# Reading an Antibody's Interface with a Bacterial Toxin

The target, a bacterial toxin: MLKYRLTEEAKEDLRRIYEYGYKEFGENLADEYFHSFFEAFIKIAESPLIYQSVDNIRLGYKRCPHRSDVIYYRINQDTIEIMAIIGGQDTDVWL

The starting antibody Fv: VH: EVQLVESGGGLVQPGGSLRLSCAASGFSLTDYPIHWVRQAPGQGLEWVAYIDADDGSTSYADSVKGRFTISADTSKNTAYLQMNSLRAEDTAVYYCARNLFDPLLQNVAIFMDYWGQGTLVTVSS VL: DIQMTQSPSSLSASVGDRVTITCRASQSIGIFLAWYQQKPGKAPKLLIYSAYSLQSGVPSRFSGSRSGTDFTLTISSLQPEDFATYYCQQSDWVTNTATFGQGTKVEIK

Predicted complex (target, then binder):
Amino acid sequence: MLKYRLTEEAKEDLRRIYEYGYKEFGENLADEYFHSFFEAFIKIAESPLIYQSVDNIRLGYKRCPHRSDVIYYRINQDTIEIMAIIGGQDTDVWL
Amino acid sequence: EVQLVESGGGLVQPGGSLRLSCAASGFSLTDYPIHWVRQAPGQGLEWVAYIDADDGSTSYADSVKGRFTISADTSKNTAYLQMNSLRAEDTAVYYCARNLFDPLLQNVAIFMDYWGQGTLVTVSS
Amino acid sequence: DIQMTQSPSSLSASVGDRVTITCRASQSIGIFLAWYQQKPGKAPKLLIYSAYSLQSGVPSRFSGSRSGTDFTLTISSLQPEDFATYYCQQSDWVTNTATFGQGTKVEIK
């Protein structure tokens, strides 16, 4: 199984998503959604090539939908780099 | 067998410098981040510094920022803590510890599963 | 700034007692909390990580639980070898930093 690593930007995105979820939906749902991202990172690491390439937006990036968010990543040798996590409401700011 | 062995502690005057070493065996520093944690006599634990030798990232407690530098030499499988401008409040046993690896979170969470025996640093006139 | 408040600072209990130690975070930290045991003259030993997960080799009488920002370490039936000081530790995975609580000393009557 490939390793995964989060960039500083991706860590900040995930923290923002958790804080929003905690405030709006409470602890249990925020915790469950947060945990589900790490399950998604493992799934990406298991099959990194099956997801959509988005070279026309960012060279070398791929995208994986995850519930109401999208995980953007790239493959660096044997490591999956999680570059950003962007929601539907946030795409205008970060894309 | 996973082991961490600290060395380099001793007596030093205020304003002085000292370098601690953390020799690791049974695992590679490129796979596991390393922490320094200290404990003043009769006191609790205080996290000090972190290094991930794989990507070069480091972090420090506010109490030591600008005075301490953590580094690693992967060819010797050894981490270091360079301590400058030492103060009496830096007197403590200094432990090095390995960041826990979790199958799901991998190295993302900051927890410490293996610890060395500690080395004593005394800052006194 | 996340502050960790650990209570009590010390306690005395008899062998067989159920013991609880509490650590409160000043704001939400999710499940990113660990519990350590330290015996005199020894390095700390990890007991519980990610609020609930028992480290390998740790007896099942130790467990972790959480309610909001309150985290609890429970020893279901205190044994003589459980005389030690216990620390909680918050993990800040975004900044790669950590904060320990002040500790709880458990003494056997």

Antibody residues carry H: or L: for the heavy or light chain and are numbered sequentially along each; toxin residues have no prefix. Every structure here is a prediction, and every effect on binding is computed rather than measured.

The site combines a strand with a helical surface. CDR-H3 hydrogen-bonds to Tyr4 on the strand and covers Phe38, while CDR-H2 meets Lys3 and Arg5. CDR-L3 lies against Lys11, Leu14, Arg15 and Phe34, CDR-L1 also reaches Phe34, and the framework residue L:Arg66 pairs with Glu27 and Asp31. Each variant is made from the best design so far, the incumbent, and compared with it.

## CDR-L3 and the heavy-chain loops

H:Pro103 grazes Ile42, while L:Trp93 rests against Lys11, Leu14 and Phe34. Is a variant with H:Pro103 to Ile and L:Trp93 to Leu predicted to improve on the starting design?

No, it is a predicted step backward. H:Ile103 only brushes Met1 and Ile42. L:Leu93 stays against Lys11 and keeps a backbone hydrogen bond to it, but loses Leu14 and Phe34. That lost hydrophobic contact is a plausible cause, though the mutations are not separated.

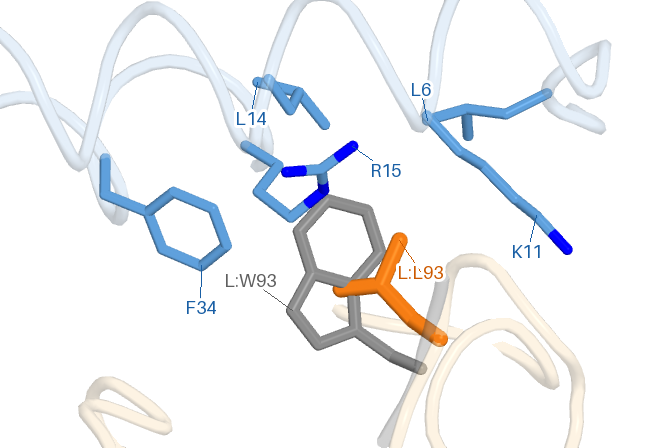
L:Trp93 to Leu beside Lys11, Leu14 and Phe34, with the old side chain gray, the new one orange and toxin residues blue. These views use one predicted model apiece and draw its polar contacts as dashes; the discussion ignores those that don't recur across predictions.

Next to that tryptophan, L:Val94 touches Lys11 and Arg15. How does L:Trp93 to Leu with L:Val94 to Asp compare with the incumbent?

It is predicted to underperform by a wide margin. L:Asp94 forms a salt bridge with Arg15 and H:Val108 reaches Tyr4, but L:Leu93 retains only its backbone bond. The new charge pair apparently cannot make up for the missing nonpolar contact.

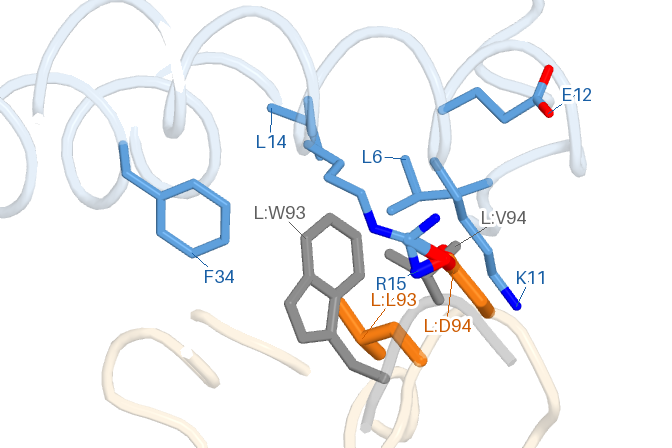
L:Trp93 to Leu and L:Val94 to Asp, with Lys11, Leu14, Arg15 and Phe34.

H:Asp31 has no lasting contact with the toxin, whereas H:Gln106 lies against Tyr4 and hydrogen-bonds to its backbone. Is binding impaired by H:Asp31 to Leu with H:Gln106 to Glu?

Yes, predicted binding is badly impaired. H:Leu31 finds no partner, and H:Glu106 still touches Tyr4 but loses the hydrogen bond. The links from H:Asp54 to Arg5 and L:Asn96 to Lys11 also go. Glutamine's amide can donate a hydrogen bond to a backbone carbonyl and glutamate cannot, which may explain part of the loss.

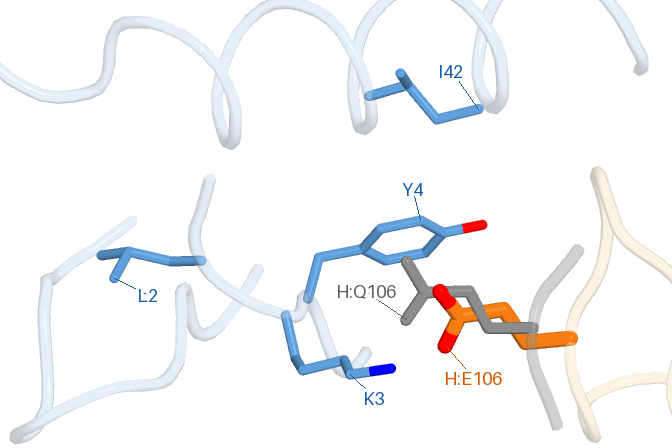
H:Gln106 to Glu, with Leu2, Lys3, Tyr4 and Ile42.

The starting design still stands, with its tryptophan against Lys11, Leu14 and Phe34. How should we characterise the effect of L:Trp93 to Phe?

It is favourable: predicted binding improves, and this variant becomes the incumbent. L:Phe93 keeps the same partners and the backbone bond. The smaller ring may fit more comfortably, but the contacts alone do not explain the gain.

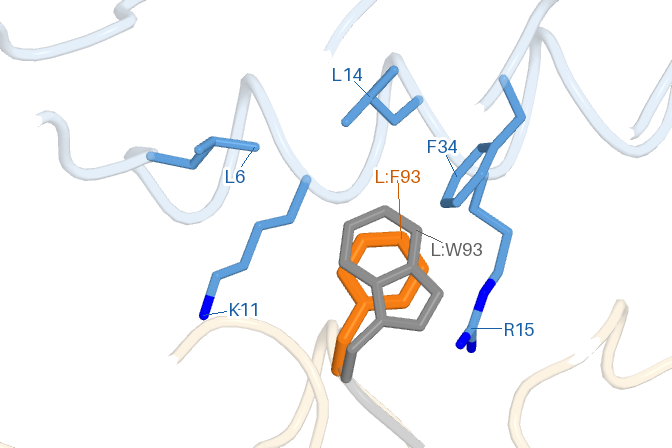
L:Trp93 to Phe among Lys11, Leu14 and Phe34.

In this incumbent, H:Asp55 forms a salt bridge with Arg5, H:Leu105 touches Phe38, L:Ile31 touches His35, and H:Ile110 has no regular toxin partner. Could H:Asp55 to Glu, H:Leu105 to Tyr, H:Ile110 to Leu and L:Ile31 to Glu together give a tighter hold?

Yes, the modelled hold is tighter, and all four are carried forward. H:Tyr105 keeps Phe38 and adds a hydrogen bond from its backbone to Tyr4, while H:Leu104 gains His35 and H:Val108 gains Leu6. H:Glu55 merely skims Arg5 and Leu6, and neither H:Leu110 nor L:Glu31 settles on the toxin. CDR-H3 may be better seated, but no single mutation can take the credit.

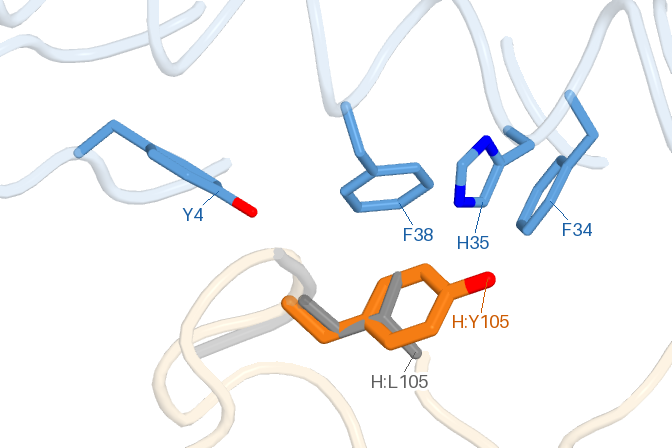
H:Leu105 to Tyr, with Tyr4, Phe34, His35 and Phe38.

## Around Lys11 and Arg5

L:Phe93 sets its ring against Lys11, Leu14 and Phe34. Would L:Phe93 to Ser help or hurt?

It is predicted to hurt a great deal. Serine keeps the backbone bond to Lys11 but none of the ring's contacts, and H:Val108 loses Leu6. This suggests that much of the position's value lies in its side chain.

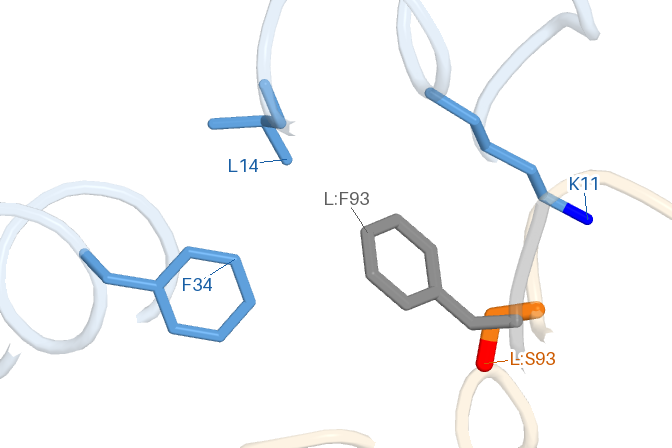
L:Phe93 to Ser, with Lys11, Leu14 and Phe34.

L:Val94 leans on Lys11 and Arg15. Is L:Val94 to Phe predicted to be an improvement?

No, it is roughly equal, and the incumbent stays. The ring touches the same residues as valine. Elsewhere, gains such as a hydrogen bond from L:Ser28 to Tyr18 come with losses such as that from L:Asn96 to Lys11. Extra bulk here seems tolerated without being rewarded.

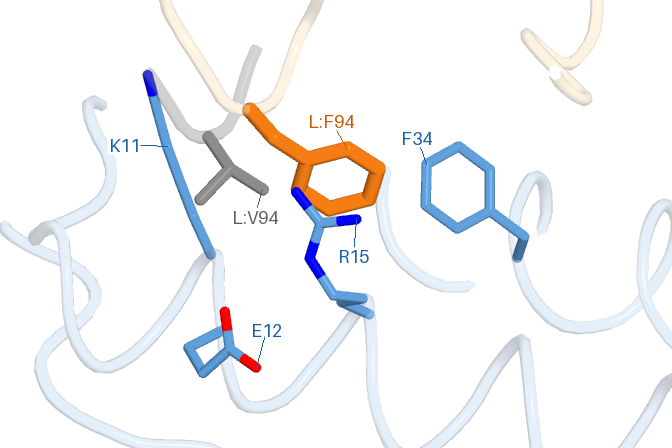
L:Val94 to Phe beside Lys11, Glu12 and Arg15.

H:Asp54 makes a salt bridge with Arg5. How does H:Asp54 to Ser measure up to the incumbent?

It is expected to match it, and is not adopted. Serine makes no stable contact, so the bridge appears to add little, perhaps because water competes well for both charges.

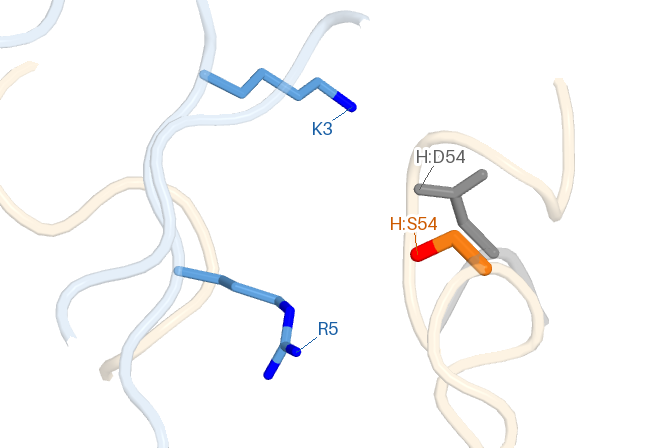
H:Asp54 to Ser, with Lys3 and Arg5.

L:Ser28 brushes Tyr18, L:Phe93 covers Lys11, Leu14 and Phe34, L:Val94 meets Lys11 and Arg15, and L:Asn96 hydrogen-bonds to Lys11. Is binding impaired by combining L:Ser28 to Pro, L:Phe93 to Asp, L:Val94 to Ala and L:Asn96 to Leu?

Yes, severely so in the prediction. L:Pro28 reaches Tyr22, but L:Asp93 keeps only its backbone bond, L:Ala94 and L:Leu96 hardly reach Lys11, and H:Val108 loses Leu6. The likely cause is that CDR-L3 gives up most of its side-chain contact.

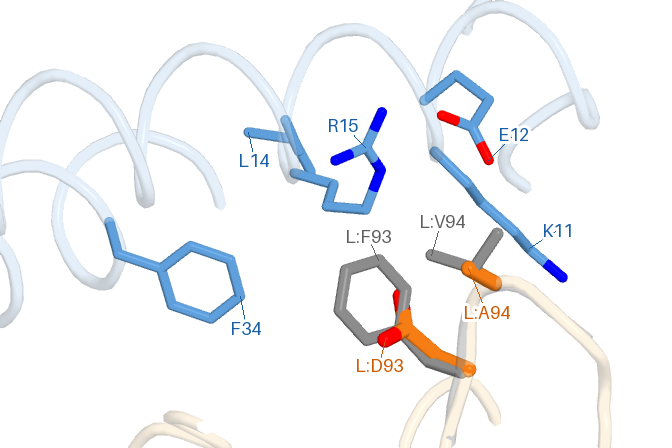
L:Phe93 to Asp and L:Val94 to Ala, with Lys11, Leu14, Arg15 and Phe34.

## The strand at Tyr4

H:Tyr105 touches Phe38 and bonds to Tyr4 through its own backbone; L:Gln55 has no consistent toxin contact. What is the effect of H:Tyr105 to Pro with L:Gln55 to Tyr?

It is strongly unfavourable: computed binding suffers. H:Pro105 touches His35 instead, and L:Tyr55 remains unengaged. Despite some new contacts, including H:Asn107 against Tyr4, the hydrogen bonds to Tyr4 from H:104, H:105 and H:106 all vanish. Proline lacks a backbone NH and restricts the chain's shape, so it probably disrupts the pairing of loop and strand.

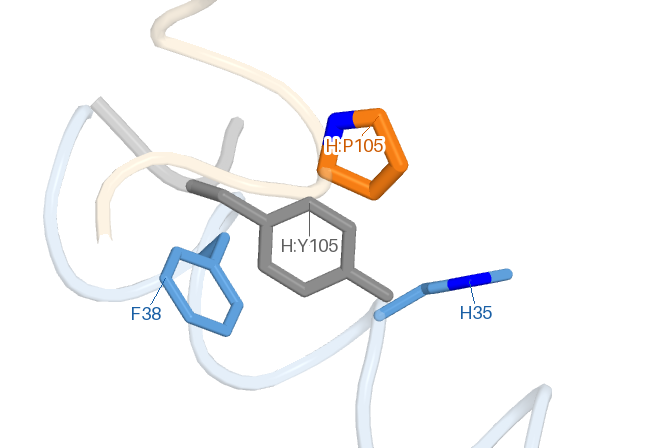
H:Tyr105 to Pro near His35 and Phe38, with the old binder laid onto the new pose.

H:Gln106 rests on Tyr4 and bonds to its backbone. Could H:Gln106 to Phe tighten the hold?

No, the predicted hold is looser. The ring contacts Lys3 and Tyr4, and H:Tyr105 gains Phe34, but the hydrogen bond is gone. Together with the glutamate variant, this suggests that the bond matters more here than added surface.

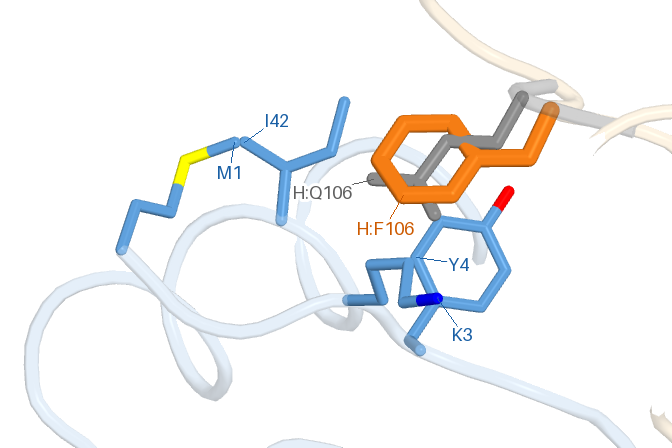
H:Gln106 to Phe, with Met1, Lys3, Tyr4 and Ile42.

## The light chain around Phe34

Recall that L:Phe93 spans Lys11, Leu14 and Phe34. Would L:Phe93 to Asp, on its own, help or hurt?

It is predicted to hurt. Only the backbone bond survives, no salt bridge forms with Lys11, and H:Val108 again loses Leu6. Like serine, aspartate is probably too short and polar for this patch, although the contacts do not show why serine fares worse.

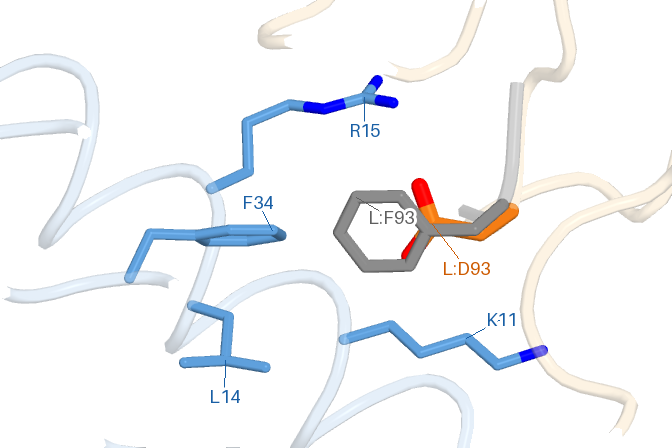
L:Phe93 to Asp, with Lys11, Leu14, Arg15 and Phe34.

From CDR-L1, L:Phe32 also presses against Phe34. Is L:Phe32 to Thr predicted to improve on the incumbent?

No, it is a step backward. Threonine has no persistent contact, and H:Leu104 loses His35. The toxin's Phe34 seems best covered by both light-chain loops.

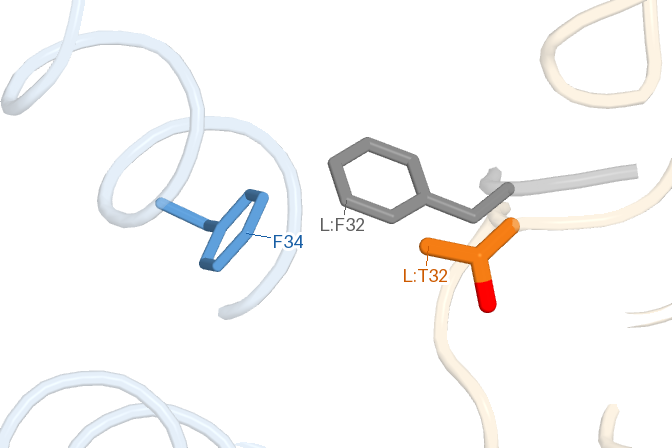
L:Phe32 to Thr beside Phe34.

L:Gly30 makes only glancing contact with Tyr18. How does L:Gly30 to Arg compare with the incumbent?

It is predicted to perform about the same, so glycine stays. Arginine lies along Tyr18 and Phe34, H:Gln106 gains Ile42 and L:Glu31 gains His35. However, L:Val94 loses Lys11 and Arg15, and H:Leu104 loses His35, so the changes may cancel.

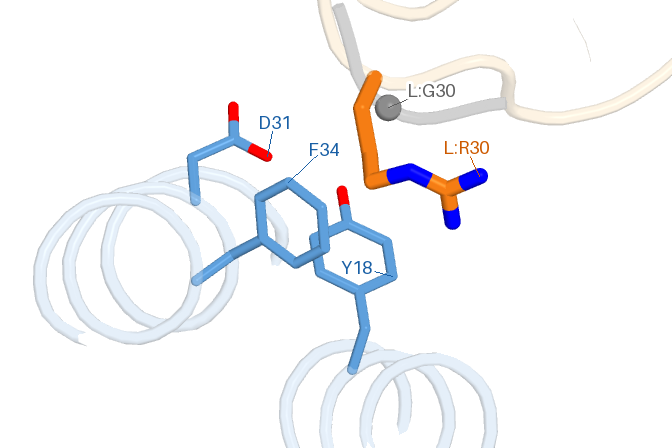
L:Gly30 to Arg, with the toxin's Tyr18, Asp31 and Phe34.

## Between the strand and Phe38

H:Glu55 skims Arg5 and Leu6, and H:Leu104 bonds to Tyr4 while touching His35, Phe38 and Glu39. L:Glu31 is unengaged, and L:Phe93 covers Lys11, Leu14 and Phe34. Is binding impaired by H:Glu55 to Arg, H:Leu104 to Ile, L:Glu31 to Lys and L:Phe93 to Leu together?

No, predicted binding is preserved, though the incumbent stays. H:Arg55 bonds to the backbone of Tyr4 but brings its positive charge close to Arg5. H:Ile104 keeps Tyr4 and Phe38, H:Tyr105 gains His35, and L:Lys31 finds no partner. L:Leu93 loses Leu14 and its backbone bond, yet touches Lys11 and, unlike the earlier leucines, Phe34. That contact, or compensation from the other mutations, may be why leucine is tolerated here.

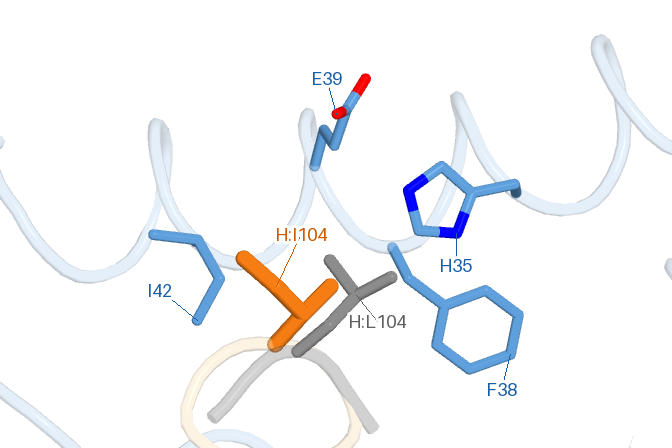
H:Leu104 to Ile, with His35, Phe38, Glu39 and Ile42.

H:Phe101 has no settled toxin contact, while H:Leu104 engages Tyr4, His35, Phe38 and Glu39. How should we characterise H:Phe101 to Trp with H:Leu104 to Ile?

The pair is favourable: modelled binding improves, and both mutations enter the incumbent. H:Trp101 reaches Lys3, H:Ile104 keeps all of leucine's partners, and H:Tyr105 gains His35. A larger ring against the lysine side chain is a plausible benefit, but neither mutation is tested alone.

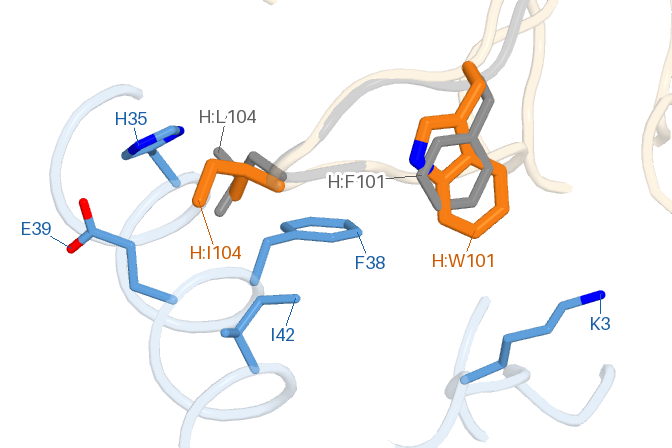
H:Phe101 to Trp and H:Leu104 to Ile, with Lys3, His35, Phe38 and Glu39.

H:Glu55 now rests against Arg5. H:Tyr105 touches His35 and Phe38, and hydrogen-bonds to His35 as well as Tyr4. Would H:Glu55 to Asp with H:Tyr105 to Phe help or hurt?

The pair is predicted to hurt. H:Asp55 regains the Arg5 salt bridge and L:Glu31 bonds to His35, but H:Phe105 loses its own bond to His35, and H:Ile104 slips off that residue. Since the ring keeps its contacts, the missing hydroxyl is a reasonable suspect, although H:Asp55 may contribute.

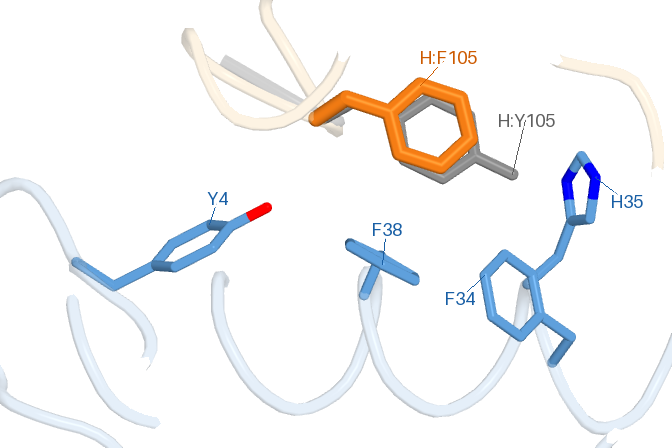
H:Tyr105 to Phe, with Tyr4, Phe34, His35 and Phe38.

## The interface as a whole

The best design overall carries H:Asp55 to Glu, H:Phe101 to Trp, H:Leu104 to Ile, H:Leu105 to Tyr, H:Ile110 to Leu, L:Ile31 to Glu and L:Trp93 to Phe. It is predicted to be far better than the start, and its interface is modelled with confidence.

Its sequence: VH: EVQLVESGGGLVQPGGSLRLSCAASGFSLTDYPIHWVRQAPGQGLEWVAYIDADEGSTSYADSVKGRFTISADTSKNTAYLQMNSLRAEDTAVYYCARNLWDPIYQNVALFMDYWGQGTLVTVSS VL: DIQMTQSPSSLSASVGDRVTITCRASQSIGEFLAWYQQKPGKAPKLLIYSAYSLQSGVPSRFSGSRSGTDFTLTISSLQPEDFATYYCQQSDFVTNTATFGQGTKVEIK

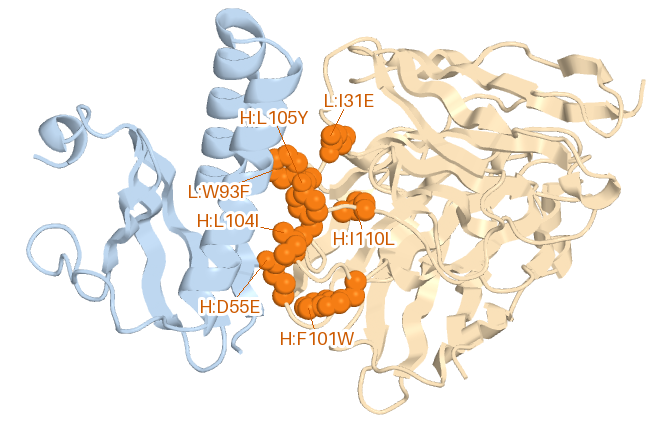
The whole final complex, with the toxin pale blue, the antibody pale orange and side chains that differ from the start as orange spheres.

What, then, does this toxin want from a binder? On the helical surface, the predictions favour aromatic cover: phenylalanine at L:93 against Lys11, Leu14 and Phe34, and another at L:32 against Phe34. Along the strand, they favour a CDR-H3 that keeps its hydrogen bonds to Tyr4, including the one from glutamine at H:106. The preferred loop also has a branched hydrophobic residue at H:104 against Phe38, tyrosine at H:105 reaching His35 and tryptophan at H:101 beside Lys3, though these are supported only in combination.

The predictions are more permissive at H:54, L:30 and L:94, and salt bridges to Arg5 or Arg15 bring no evident advantage. They argue against small polar residues at L:93 or L:32, proline at H:105, and giving up the H:106 amide for either charge or bulk.